# Designing a minibinder against a DUF2383 domain-containing protein

The target was a DUF2383 domain-containing protein from Cytophagales.

Target sequence: MTHSREISHLNTLVSLHYDRIACYAQATDLLTPVAKGLDAAPFFAQLAQGCLHAVRELTAEIKRLGGVPAAAQTLGGKTLLLWMEVQTAVSGNALQTIMGSCLRMNRMAVRGYERAMGSQAAFSDTVRQQLLDQKIGLEATSTLIQTYKDLQRSYLVSEQV

Starting binder: VREYIEIALKAIPQLLDFMRRRRAAGVSTRESDEKYNAILEKLIRALVELLEEYEREERRRRQ

Modelled complex:
Amino acid sequence: MTHSREISHLNTLVSLHYDRIACYAQATDLLTPVAKGLDAAPFFAQLAQGCLHAVRELTAEIKRLGGVPAAAQTLGGKTLLLWMEVQTAVSGNALQTIMGSCLRMNRMAVRGYERAMGSQAAFSDTVRQQLLDQKIGLEATSTLIQTYKDLQRSYLVSEQV
Amino acid sequence: VREYIEIALKAIPQLLDFMRRRRAAGVSTRESDEKYNAILEKLIRALVELLEEYEREERRRRQ
């Protein structure tokens, strides 16, 4: 196996996207009862589709290199989801907690891309461009999450219970 | 790895304090206590695994 470093980095990225998918599912469940104006489910479903697209691209490259694609979240991602559940229970500000957790999850994924692209792994120019495009998409997603948070905060202030 | 350790170390005392406050307010139930104890157990287990990973990374750096 001459591609073990490449496969390891790509599988870490797959697992980071599974972390994001799980975070968006949890966010949907927690926000649906309280969200106003803009429905949580279609918003987060759109973001999850972006994750699945990235996973398909990464999985195709892993298989091409002779590796086995990951199917599990990272330990860090599981820890952050547990933290999110604790903070939602402890804090009276579920919106801040949930949206902040999604942003943190995205930031951790961006760091994963930066590590892969800055590593000694021998990625082709085509794969390096693919990784860069996926990282740019993550950064755009963070902007969407911040926008949704700001809109929901406006509604929650009006209807505080 | 270090960031996740910090997250777990913050969450554990917050959950314990929350459980204490629920008990003092008379709102804790057997079911709610079991739920929060399960989360606490998962956090402690994750923290142990993260610390083991951190120590492995430190050993690699020193070699």

Nothing was measured in a lab: every structure and outcome here was a computed prediction.

## Trial 1: E3L, Q14E, K35N

We begin with E3L, Q14E and K35N, which together ranked lower than the starting design, our baseline. The binder's first helix had offered a salt bridge from Glu3 to target Arg111 and a hydrogen bond from Gln14 to target Gln87. On its second helix, Lys35 had only grazed target Glu85. Leucine cannot form that salt bridge, which may have mattered, but the variant had no reliable predicted placement to inspect.

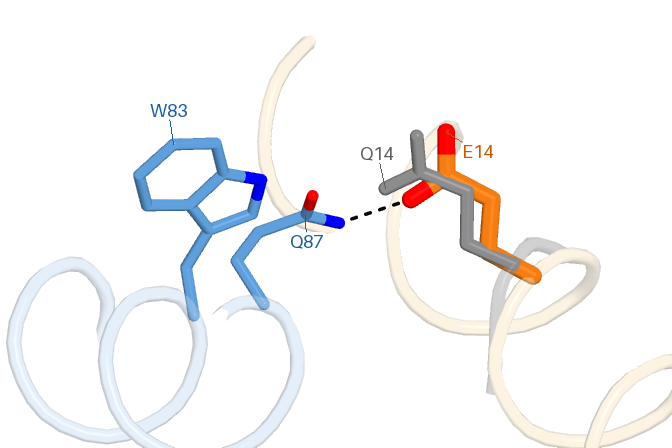
Q14E near target Trp83 and Gln87, with the old side chain gray, the new one orange and target residues blue. The close-ups each come from a single predicted structure, whose polar contacts are dashed; a bond that most other predictions lack is treated as absent in the text.

## Trial 2: V27R, N37G

V27R and N37G left the ranking essentially unchanged, and the baseline stayed. Neither binder position, one in the loop and one in the second helix, held a consistent target contact before or after, which probably explained the indifference.

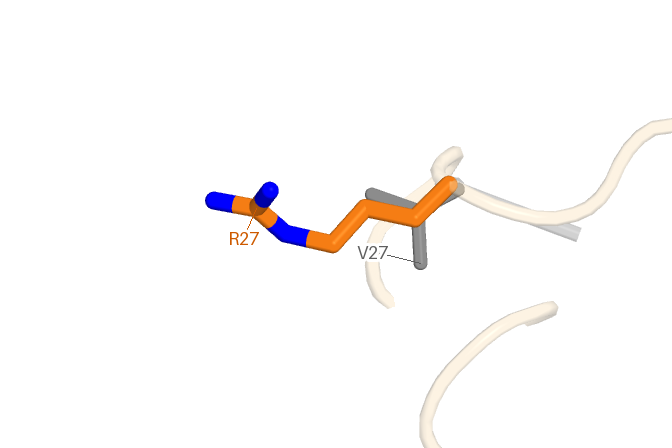
V27R, with no target residue near enough to draw.

## Trial 3: Y4Q, L43W

The pair Y4Q and L43W was far inferior by the score. Binder Tyr4 had rested on target Gly76 and Met108, and binder Leu43 on target Leu82. The model could no longer place the binder with confidence. Tryptophan may have been too bulky, though the glutamine could also have contributed.

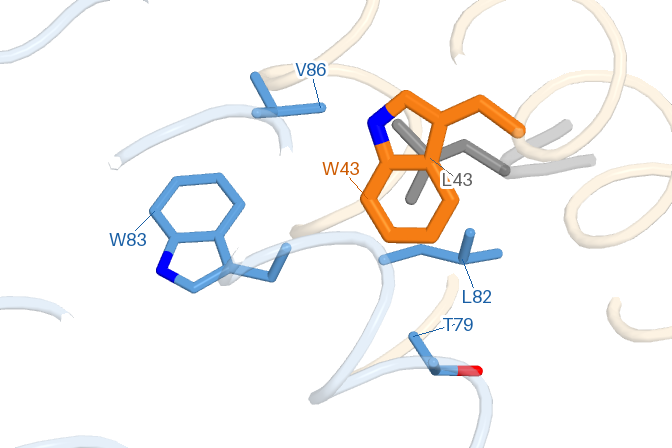
L43W beside target Thr79, Leu82, Trp83 and Val86.

## Trial 4: Y4R, F18Y, E53A

With Y4R, F18Y and E53A, the design ranked far lower, and its docking became uncertain. Binder Phe18 had covered target Ala89 and Val90, while binder Glu53 had no regular partner. Putting a charge near target Met108, or a hydroxyl on the ring at position 18, might have disturbed these nonpolar contacts.

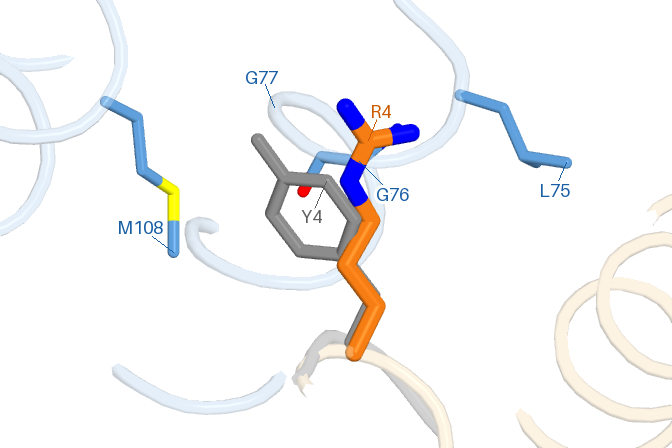
Y4R laid onto the earlier design's pose, near target Leu75, Gly76, Gly77 and Met108.

## Trial 5: E3D, L15F, E49R

Next came E3D, L15F and E49R, far inferior to the baseline. Binder Leu15 had leaned on target Val86, and binder Glu49 on target Leu75. Aspartate kept the charge at position 3 but shortened its reach toward target Arg111, while the other replacements added bulk. Without a trustworthy complex, these remained only possible causes.

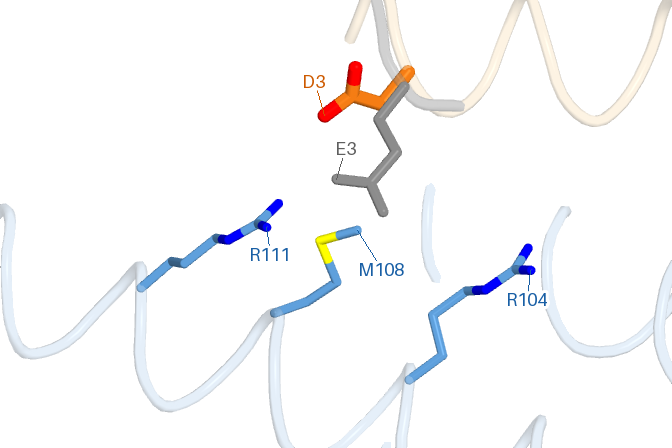
E3D near target Arg104, Met108 and Arg111.

## Trial 6: E3D, A11E, F18L

Combining E3D with A11E and F18L also ranked far lower, with no dependable binding arrangement. Binder Ala11 had lightly touched target Trp83 and Val86, greasy neighbours that would probably suit a carboxylate poorly. Leucine at position 18 also offered less surface than the original ring.

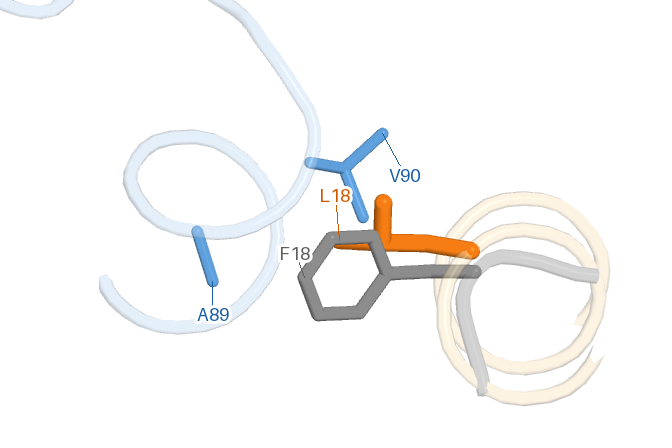
F18L laid onto the earlier design's pose, beside target Ala89 and Val90.

## Trial 7: A11R, A46S

By the score, A11R with A46S was far inferior. Binder Ala46 had just brushed target Leu75 and Thr79, so both replacements put polar groups where small methyl groups had faced the target. The cost of burying them was a plausible explanation, though the new placement was too uncertain to check.

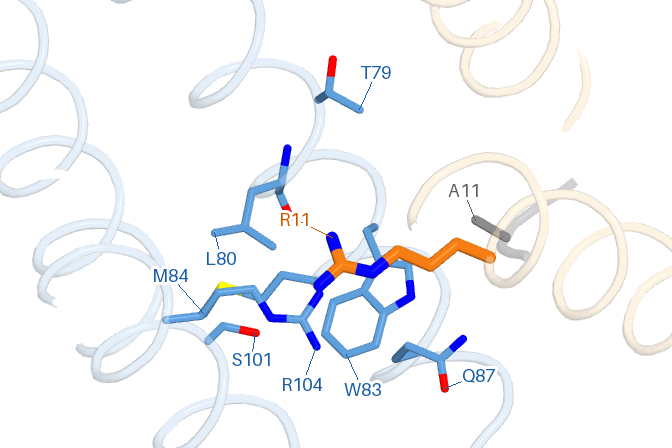
A11R laid onto the earlier design's pose, among target residues including Thr79, Trp83, Gln87 and Arg104.

## Trial 8: Q14V, I39L

Q14V and I39L ranked far higher and became the baseline. Look at the exchange: binder position 14 gave up its hydrogen bond to target Gln87, and valine settled against target Trp83, Val86 and Val90. On the second helix, Leu39 kept isoleucine's contact with target Glu85 and added Leu82 and Val86.

Elsewhere, binder Tyr4, Lys10 and Glu53 gained contacts with target Leu80, Trp83 and Leu75, respectively. Broader hydrophobic packing seemed to outweigh the lost hydrogen bond, although neither replacement could claim the credit alone.

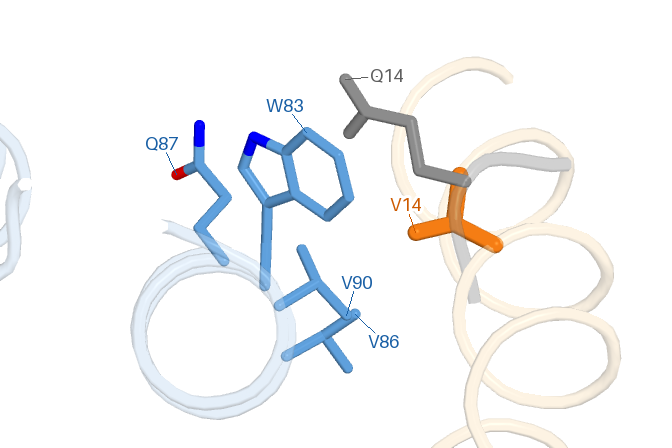
Q14V among target Trp83, Val86, Gln87 and Val90.

## Trial 9: E49K, L50S

Against this new baseline, E49K with L50S ranked lower. Binder Lys49 still lay against target Leu75, as glutamate had. But where binder Leu50 had pressed on target Thr79, serine only skimmed Leu75 and Thr79, and binder Glu53 lost its hold on Leu75. The small, polar serine probably left this patch poorly covered.

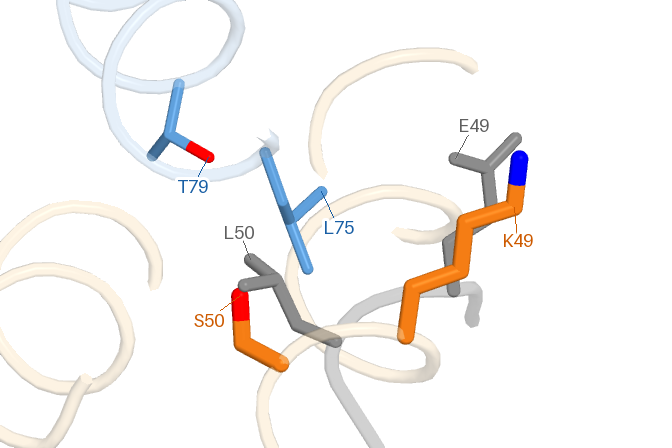
L50S and E49K near target Leu75 and Thr79.

## Trial 10: V1M, A46L

V1M and A46L proved superior by the score and were carried forward. Binder Ala46 had hardly reached target Thr79 and Leu82; leucine lay against both, and against Lys78. At the binder's tip, Met1 grazed target Leu75, where valine had no lasting contact. Filling the space at position 46 was the likelier benefit, even though binder Val14 lost target Trp83 and binder Leu50 lost target Thr79.

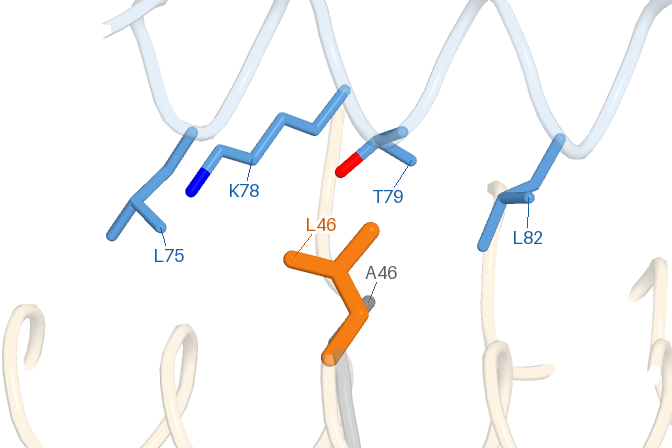
A46L beside target Leu75, Lys78, Thr79 and Leu82.

## Trial 11: F18L, L46F, E49D

The design carrying F18L, L46F and E49D ranked far lower and could not be placed reliably. These replacements altered the side chains on target Ala89 and Val90, around Thr79, and on Leu75, respectively. Phenylalanine may have overfilled the space that leucine suited, but F18L had also appeared in an earlier steep drop.

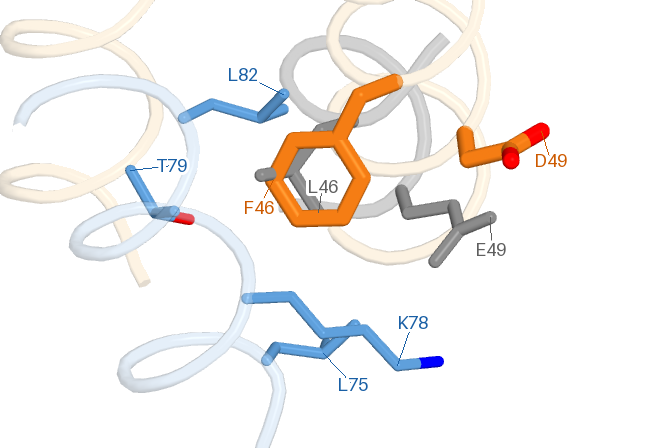
L46F and E49D near target Leu75, Lys78, Thr79 and Leu82.

## Trial 12: I7V, K42R, E49D

I7V, K42R and E49D together were inferior by the score. Binder Val7 retained isoleucine's contacts with target Thr79 and Trp83. Binder Arg42 stayed on target Leu82, like lysine, and added a salt bridge to target Glu85, while binder Asp49 nearly lost target Leu75. Apparently the bridge did not compensate for shortening the other side chains.

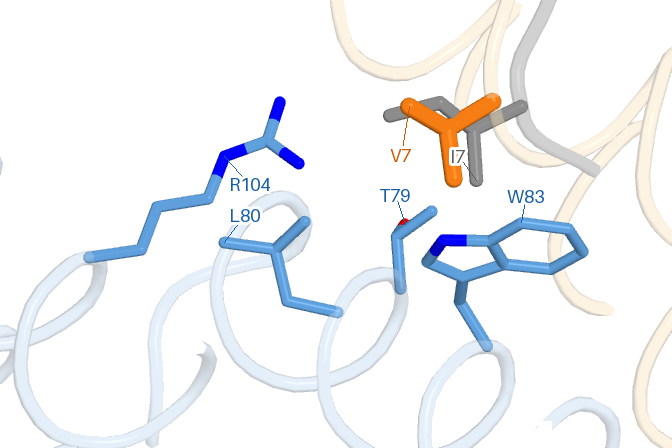
I7V near target Thr79, Leu80, Trp83 and Arg104.

## Trial 13: Y4P, A8L, L50V

Y4P, A8L and L50V ranked higher, so we had a new baseline. Binder Tyr4 had spanned target Gly76, Thr79 and Leu80; proline, which is often tolerated in a helix's first turn, kept only Thr79. Binder Leu8 turned alanine's faint touch on target Thr79 into real packing, and Val50 stayed on target Leu75, as leucine had.

Binder Met1 also settled onto target Leu75, while binder Leu15 loosened from target Val86. Leu8 may have compensated for the missing ring, but the replacements were never separated.

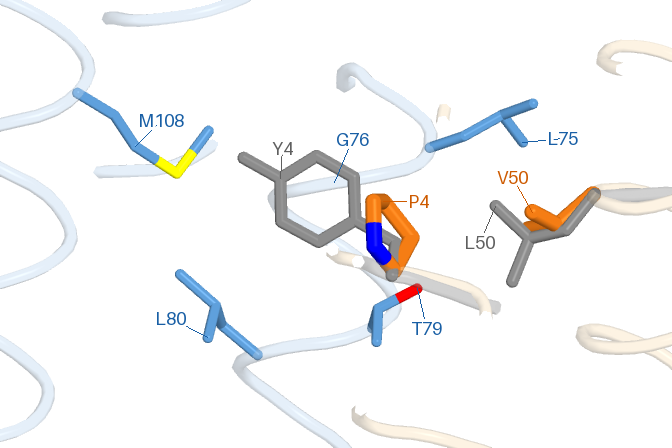
Y4P and L50V near target Leu75, Gly76, Thr79, Leu80 and Met108.

## Trial 14: A11L, Y36I, E49D

A lower ranking followed A11L, Y36I and E49D. Binder Leu11 extended alanine's contact with target Trp83 to Leu82 and Val86. However, Ile36 lost tyrosine's light touch on target Ala89, and Asp49 again scarcely reached target Leu75.

Binder Leu15 regained target Val86 and binder Lys42 formed a salt bridge with target Glu85. Yet binder Lys10, Val14 and Phe18 lost target Trp83, Val86 and Ala89, respectively, suggesting that the larger residue at position 11 displaced its neighbours.

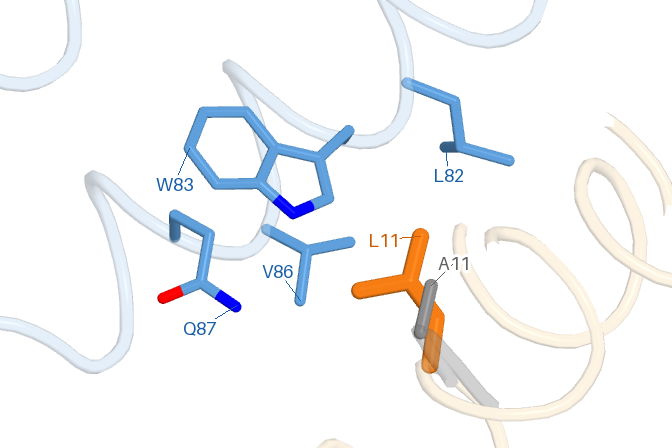
A11L among target Leu82, Trp83, Val86 and Gln87.

## Trial 15: L15A, F18Y, Y36H

The combination of L15A, F18Y and Y36H was inferior to the baseline. Binder Ala15 sat against target Val86, which leucine had only brushed. Tyr18 kept phenylalanine's contacts with target Ala89 and Val90 and added a hydrogen bond to the Ala89 backbone. Only tyrosine's faint touch on Ala89 vanished with His36, so the contacts did not readily explain the decline.

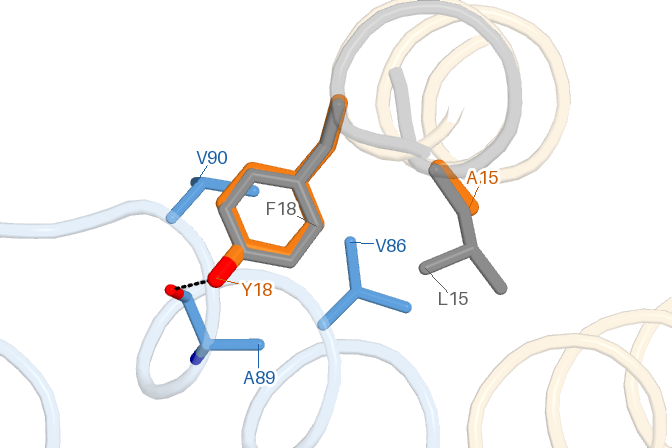
F18Y and L15A beside target Val86, Ala89 and Val90.

## Trial 16: I7F, K10V

I7F with K10V ranked far lower. Binder Phe7 kept isoleucine's contacts with target Thr79 and Trp83 and also reached Arg104, while Val10 stayed on Trp83, as lysine had. Binder Val14 lost target Val86. The ring may have shifted the helix, but the contacts hardly accounted for so large a drop.

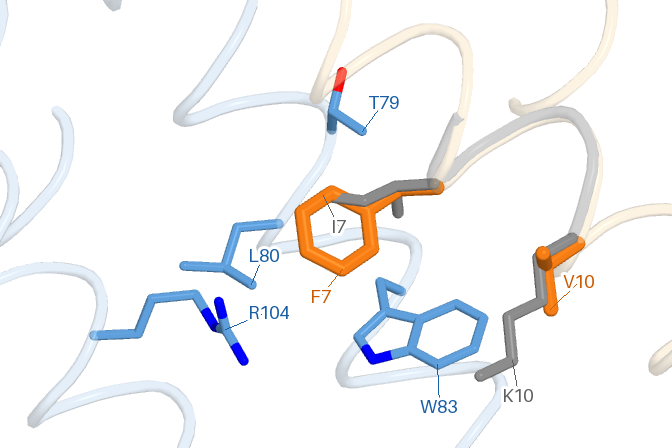
I7F and K10V near target Thr79, Leu80, Trp83 and Arg104.

## The final design and what the target wanted

The best design came from trial 13 and carried V1M, Y4P, A8L, Q14V, I39L, A46L and L50V. It ranked far higher than the start, with a confidently predicted interface.

Final binder: MREPIEILLKAIPVLLDFMRRRRAAGVSTRESDEKYNALLEKLIRLLVEVLEEYEREERRRRQ

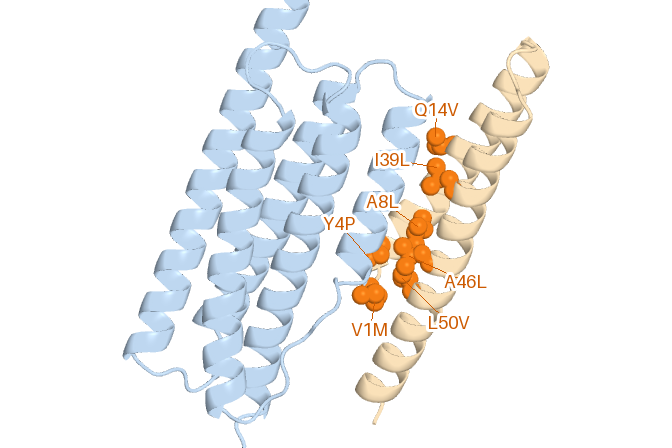
The final complex, with the target pale blue, the binder pale orange and side chains that differ from the start as orange spheres.

So what did the predictions favor? Mostly, well-fitted nonpolar side chains along the target's helical surface from Leu75 to Val90. On the binder's first helix, Pro4, Ile7 and Leu8 covered target Thr79, while Ile7, Lys10 and a small Ala11 met target Trp83. Binder Val14 and an aromatic Phe18 covered target Val86, Ala89 and Val90.

On the second helix, the predictions favored leucines at 39, 43 and 46, which with Lys42 lined the target from Lys78 to Val86. Target Leu75 was surrounded by binder Met1, Val50 and the long side chains of Glu49 and Glu53.

Because replacements always came in groups, the cautions were inferences. The predictions argued against enlarging or charging binder position 11, new aromatic rings at 7, 15, 43 or 46, serine at 46 or 50, and replacing Phe18 or Glu49. An added salt bridge or hydrogen bond did not guarantee a higher ranking; snug hydrophobic packing was the better guide to predicted binding.